Side-chain changes in a nanobody directed at a bacterial heme-binding protein

The site on this bacterial heme-binding protein posed a problem of mixed chemistry. Exposed leucines and phenylalanines lay on helices beside loops bearing both acidic and basic residues, so a binder had to cover a greasy surface while accommodating the charges around it. All structures and binding outcomes described here were computed, not measured.

Target sequence: MLTNVEAKNAMKAAIDEATKNNWKVVIAITDDAGRLVLLERMDGVQAGSINIAQGKARTSALFNRNSALFEEALKTRPALVTLGENMLQGGVPIFANGQIIGAIGVSGVTSAQDEQIAKAGVAAIKGADAPK

Starting nanobody (VHH) sequence: QVQLQESGGGLVQAGGSLRLSCAASGITLRGNVVAWYRQTPGKQRERIAIIYNNNIIRYVDSVKGRFTISRDDAKNTMYLQMNSLIPEDTAVYYCNLLFLGEDDVDDFWGRGTQVTVSS

Folding the sequences together gives this model.
């Protein structure tokens, strides 16, 4: 189970990564069922990123995959959007000893930059597996 | 060749129950994402129940408490138990499997089974 302390540490690392690059984002951290634990909305980010960051985290938690998998699949299978899940890159699951414990989703910059921020957050959790 | 085959549909009076089955061949249900969808004429398919690959189950509000999705991995079959049926549940019901490979995603669909709920 992702603890609140672990989520706060991940949030701080993700915010630091965004700040050093002068990126304005929303960062959402969820448990293994995609239920929200923490959300940070940086000043100046568009409001639409609030729901998008949460959707990316939820997808990563529930499917145990980087949400980038789905964005890549949409290039050849656009009907996948009808599955009702957020399909955009920027979500990264948190594993500990091979077990899903949560996810981080980021929205506000390019999809690759969003994912970079999410991975920085995951990497800061002691005992978590390295993000892929 | 992957096939999903629904069965158990039919005509039922309001308040009644049906159990839909979806037998899979050519692919295993275990470890994959499985779901039930329904569609009425002129509308898009609606996902009504899903089992994610981490075994979490979700329902849309309109069926929550009345429908139960399940699977029997030994029989490679998933089910939808439909209780307290109302005429608004009338639709073609489809089973769906989402395969999550390392680098790819594939979706598979059954042909559908009609459920008709009379008042």

Residues were numbered sequentially along each chain, without an antibody numbering scheme. In the starting model, binder residues V33, Y52, N53, L98 and L100 gathered around target F63. The binder's CDR2 loop also reached target D32, A33 and L62, while CDR3 covered target L69, F70, A73 and L80 and formed salt bridges with target R77. From the framework, Y37 and R47 met target L83, and R47 paired with target E85. Each candidate was made from the running best and compared with it.

N54R, within CDR2 of the binder, was predicted to favor binding to the target. The original asparagine had hydrogen-bonded to the backbone of target D32. Arginine kept that bond, formed a salt bridge with the D32 side chain, reached the backbone of target A61 and lay against target I100. Its length and positive charge probably suited a spot where an acid, backbone groups and a nonpolar side chain sat close together. The swap was carried forward.

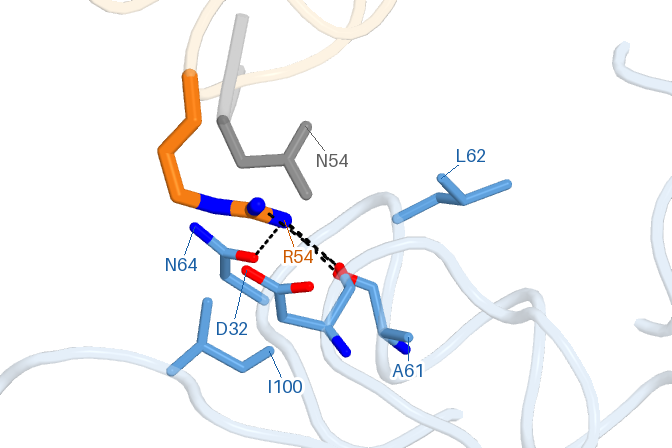
N54R is shown with the old side chain in gray, the new one in orange, and target D32, A61, L62, N64 and I100 in blue. Only one of the repeated predictions is pictured each time, with dashes for its possible hydrogen bonds; the text goes by what most predictions agree on, which may be fewer bonds.

With L100H, G101S and V105T swapped into CDR3, the nanobody ended up a far weaker binder in the prediction. Binder L100 had rested against target F63 and F70, and V105 against target L69, F70, A73 and L80, while G101 had made a backbone hydrogen bond with target R65. The candidate could not be placed reliably on the target. Adding polarity over a hydrophobic surface was a plausible cause, although no single swap could be blamed. The running best was retained.

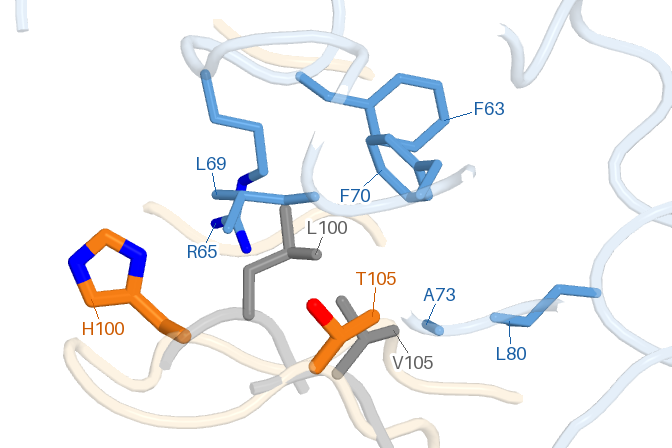
V105T and L100H are shown with target F63, R65, L69, F70, A73 and L80.

The I56V variant, altered in CDR2, was predicted to bind less strongly. Valine still touched target A33 and L62, as isoleucine had, but binder R54 lost its hydrogen bond to the backbone of target D32, and binder D107 lost contact with target L80. Being one carbon smaller, valine may have filled the space less well and shifted the binder's seating. Isoleucine was kept.

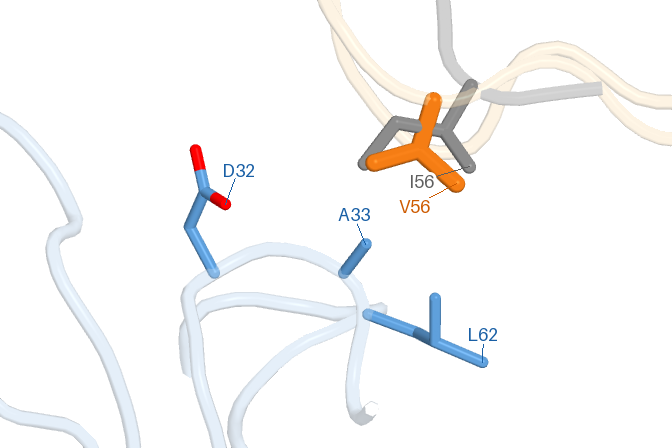
I56V is shown beside target D32, A33 and L62.

If L100K were made in CDR3, the modelling indicated, binding would be severely compromised. Leucine had lain against the rings of target F63 and F70, whereas lysine yielded no trustworthy bound arrangement. This swap isolated position 100 and suggested that a charged group was poorly tolerated beside those rings, perhaps more so with target R65 nearby. It was discarded.

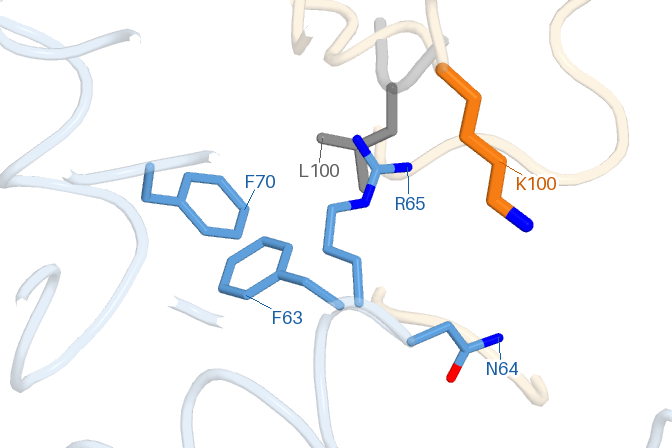
L100K is shown with target F63, N64, R65 and F70.

Y52T, I56Y and R58S, together within the binder's CDR2, strongly disfavored predicted binding. Binder Y52 had spanned target L62 and F63, but threonine reached only F63. Tyrosine at position 56 preserved the contacts with target A33 and L62, and serine gave up the slight contact of binder R58 with target A33. New hydrogen bonds to target T82 and N64 appeared, but binder L98 left target F63 and binder D107 left target L80. Thinner hydrophobic coverage probably outweighed the polar gains, and none of the swaps was kept.

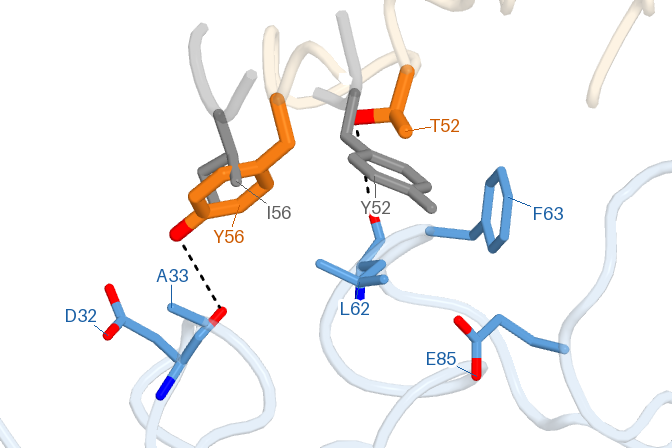
I56Y and Y52T are shown with target D32, A33, L62, F63 and E85.

Swapping Y52S and R58F into CDR2 left a binder computed to be far weaker. No dependable complex emerged, so new contacts could not be read. Binder R58 had only grazed target A33, whereas Y52 had covered target L62 and F63. Loss of the tyrosine ring was therefore the likelier cause, though this pair did not separate the two effects. The running best was unchanged.

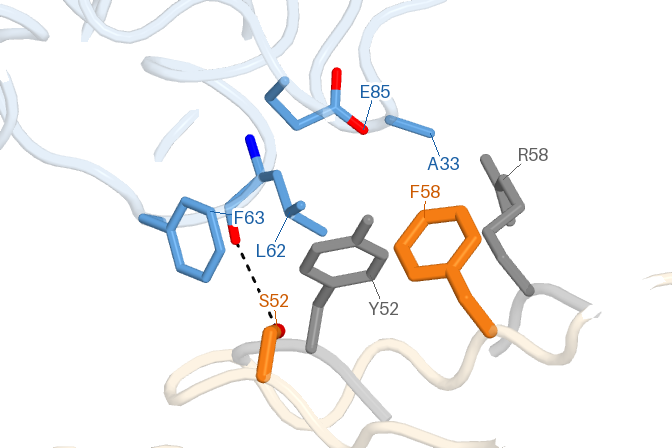
Y52S and R58F are shown near target A33, L62, F63 and E85.

The R54I variant was expected to bind less strongly. Isoleucine at this CDR2 position maintained contact with target I100, but it could supply neither the salt bridge to target D32 nor the hydrogen bonds to the backbone of target D32 and A61. The advantage of arginine thus appeared to depend on its polar end, and R54 stayed.

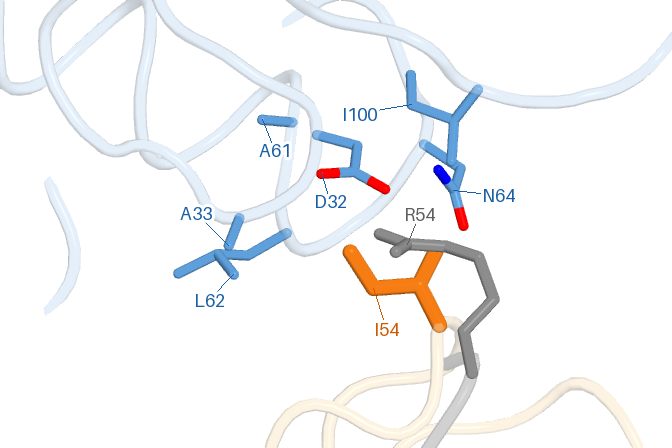
R54I is shown with target D32, A33, A61, L62, N64 and I100.

Were V105Y made in CDR3, predicted binding would be greatly compromised. Valine had nestled among target L69, F70, A73 and L80, with a backbone hydrogen bond to target R77. Tyrosine touched target L69, A73 and R77 but lost F70, L80 and that bond. Binder L98 also parted from target L83, and binder N53 from the backbone of target F63. The ring was probably too large for the recess that valine occupied, and the swap was dropped.

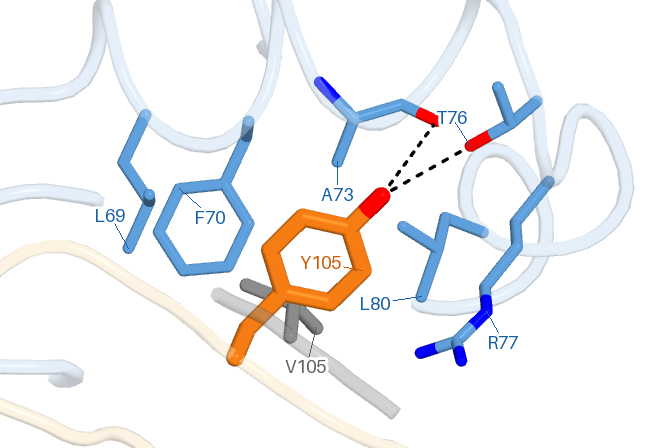
V105Y is shown among target L69, F70, A73, T76, R77 and L80.

L100R, V105L and D106F, all within CDR3, were computed to disfavor binding heavily. The swaps put a charge where binder L100 had met target F63 and F70, enlarged the side chain at 105, and removed the salt bridge between binder D106 and target R77. No reliable placement was found. The result agreed with the earlier single swaps at 100 and 105, but the shares could not be apportioned. The candidate was set aside.

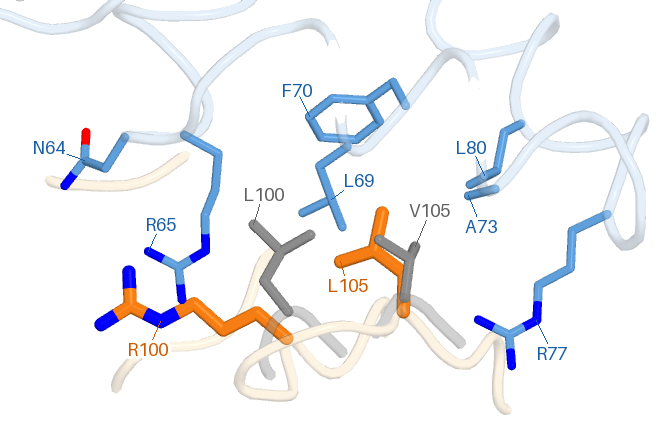
V105L and L100R are shown with target N64, R65, L69, F70, A73, R77 and L80.

With Y52I in CDR2 and V105M in CDR3, the nanobody ended up a much weaker predicted binder. The old side chains had covered target L62 and F63 and the recess beside target F70, respectively, and the new pair gave no credible bound structure. Both replacements were nonpolar, which suggested that shape mattered along with hydrophobicity at one or both positions. Neither was adopted.

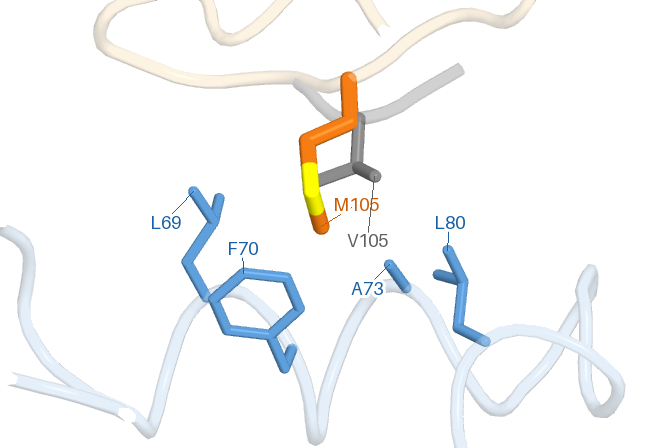
V105M is shown with target L69, F70, A73 and L80.

The D104W variant, changed in CDR3, was predicted to bind about as strongly as the running best. Aspartate and tryptophan each merely brushed target L69, so the large ring apparently found little surface to bury. Elsewhere, binder N53 exchanged its hydrogen bond to the backbone of target F63 for one to target N64. Aspartate was retained.

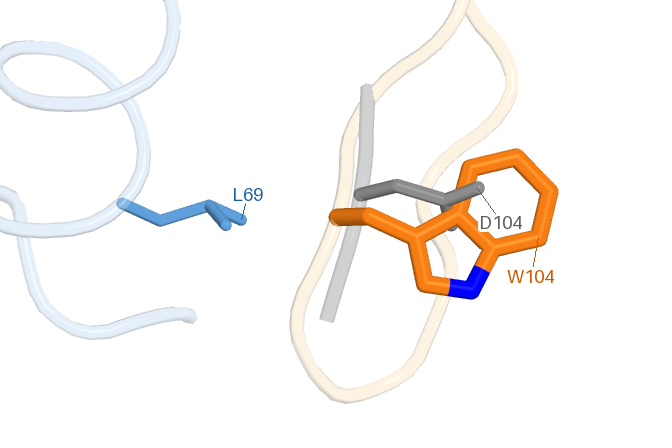
D104W is shown beside target L69.

If N55G were made in CDR2, binding would be improved, according to the prediction. Neither residue held a lasting contact with the target, so direct contacts did not explain the gain. Next door, binder R54 came to lie against target N64, and binder N53 shifted its hydrogen bond to N64, although that shift had brought no benefit with D104W. Glycine tolerates backbone angles that strain most residues and may have eased the turn of the loop. The swap was carried forward.

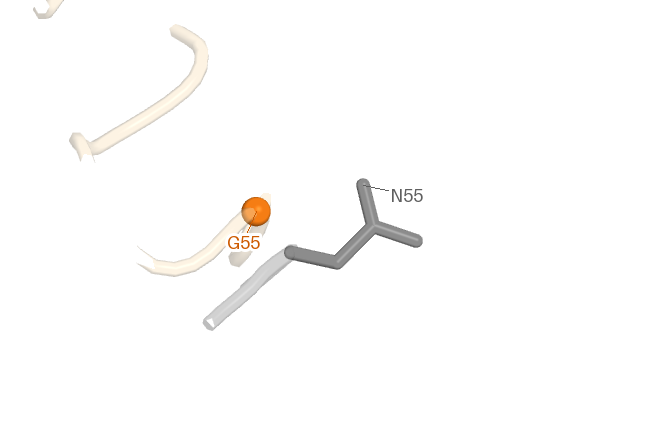
N55G is shown with no target residue close enough to be drawn.

L29I in CDR1, N53L in CDR2 and G101R in CDR3 jointly favored modelled binding. Binder position 29 made no persistent target contact before or after, and position 101 kept its backbone hydrogen bond to target R65. Leucine at 53 replaced a hydrogen bond to target N64 with close contact against F63 and N64, while binder R54 took up hydrogen bonding to N64. Better burial of target F63 was a reasonable explanation, but no swap was tested alone. The gain came even though binder L100 lost its contacts with target R65 and F70, and binder R47 approached the like charge of target R58. All three swaps were kept.

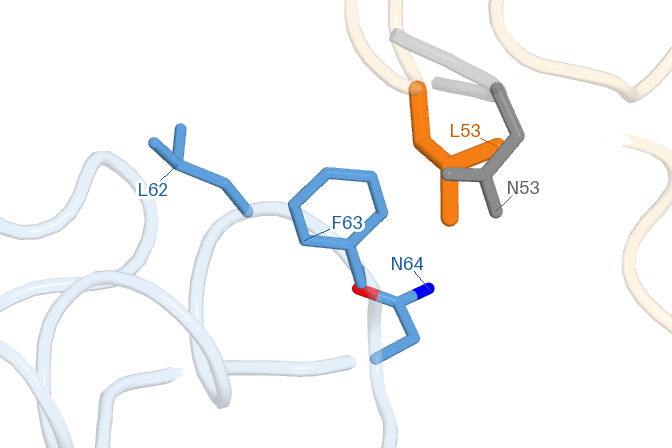
N53L is shown with target L62, F63 and N64.

Swapping F99R and D107A into CDR3 produced a binder predicted to be stronger. Binder D107 had formed a salt bridge with target R77 and touched target L80, whereas alanine settled against target L83. Binder D104 now paired with R77, and binder Y37 hydrogen-bonded to the backbone of L83. Binder F99 had lacked a stable contact, and its replacement sat near the like charge of target R77, which alone would be unfavorable. The benefit may therefore have come from a rearrangement of the loop, and it could not be assigned to either swap. Both were carried forward.

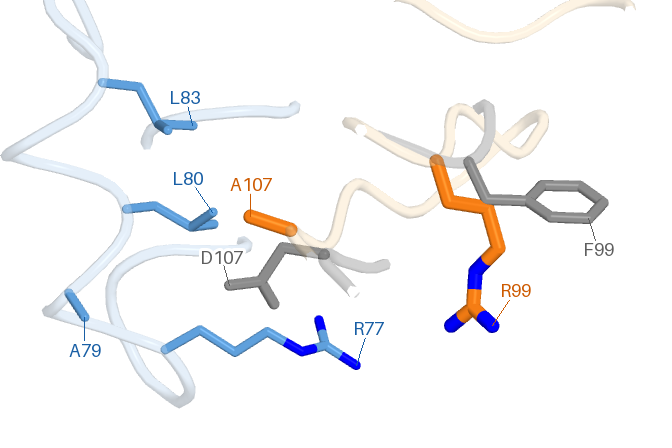
D107A and F99R are shown with target R77, A79, L80 and L83.

The Y52A variant was computed to bind far less strongly. In the running best, this CDR2 tyrosine lay across target L62, F63 and E85 and hydrogen-bonded to E85. Alanine retained only L62, and binder R47 and R54 lost hydrogen bonds to the target backbone. As every candidate lacking Y52 had fared poorly, the tyrosine probably both covered the hydrophobic surface and helped to seat the surrounding residues. The swap was rejected.

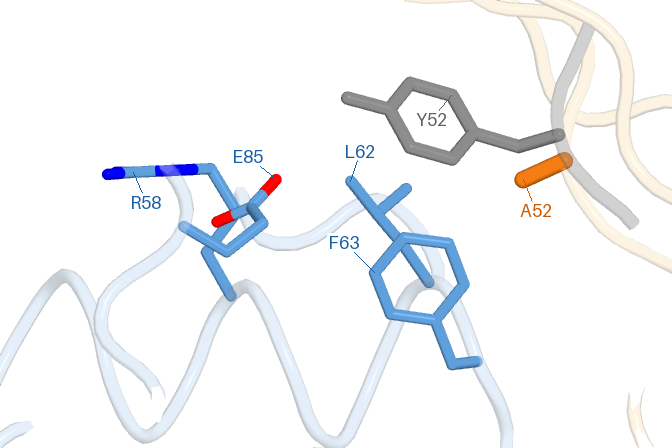
Y52A is shown with target R58, L62, F63 and E85.

The best design overall combined L29I, N53L, N54R, N55G, F99R, G101R and D107A. It was predicted to bind far better than the starting nanobody, and its interface was modelled with confidence.

Final sequence: QVQLQESGGGLVQAGGSLRLSCAASGITIRGNVVAWYRQTPGKQRERIAIIYLRGIIRYVDSVKGRFTISRDDAKNTMYLQMNSLIPEDTAVYYCNLLRLREDDVDAFWGRGTQVTVSS

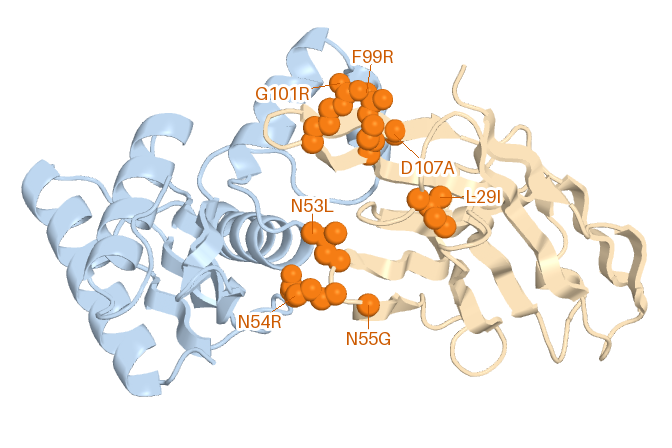
The final complex is shown with the target in pale blue, the binder in pale orange and the side chains that differ from the start as orange spheres.

Overall, the predictions favored a binder that covered target L62, F63, F70 and L83 with closely fitting, largely nonpolar side chains. The best supported binder residues were tyrosine at 52, isoleucine at 56, leucine at 100 and a compact valine at 105, with V33 and L98 adding to the modelled cover. At the rim, the predictions favored arginine at binder position 54, able to hydrogen-bond near target D32 and A61, with glycine beside it. The preferred model also set binder R47 against target E85, and binder D104 and D106 against target R77. Leucine at 53 and alanine at 107 were favored only as parts of combined swaps. The changes to avoid in the binder, by these predictions, were removing the ring at 52, placing a positive charge at 100, adding bulk at 105, shortening 56 and giving up the polar reach of 54.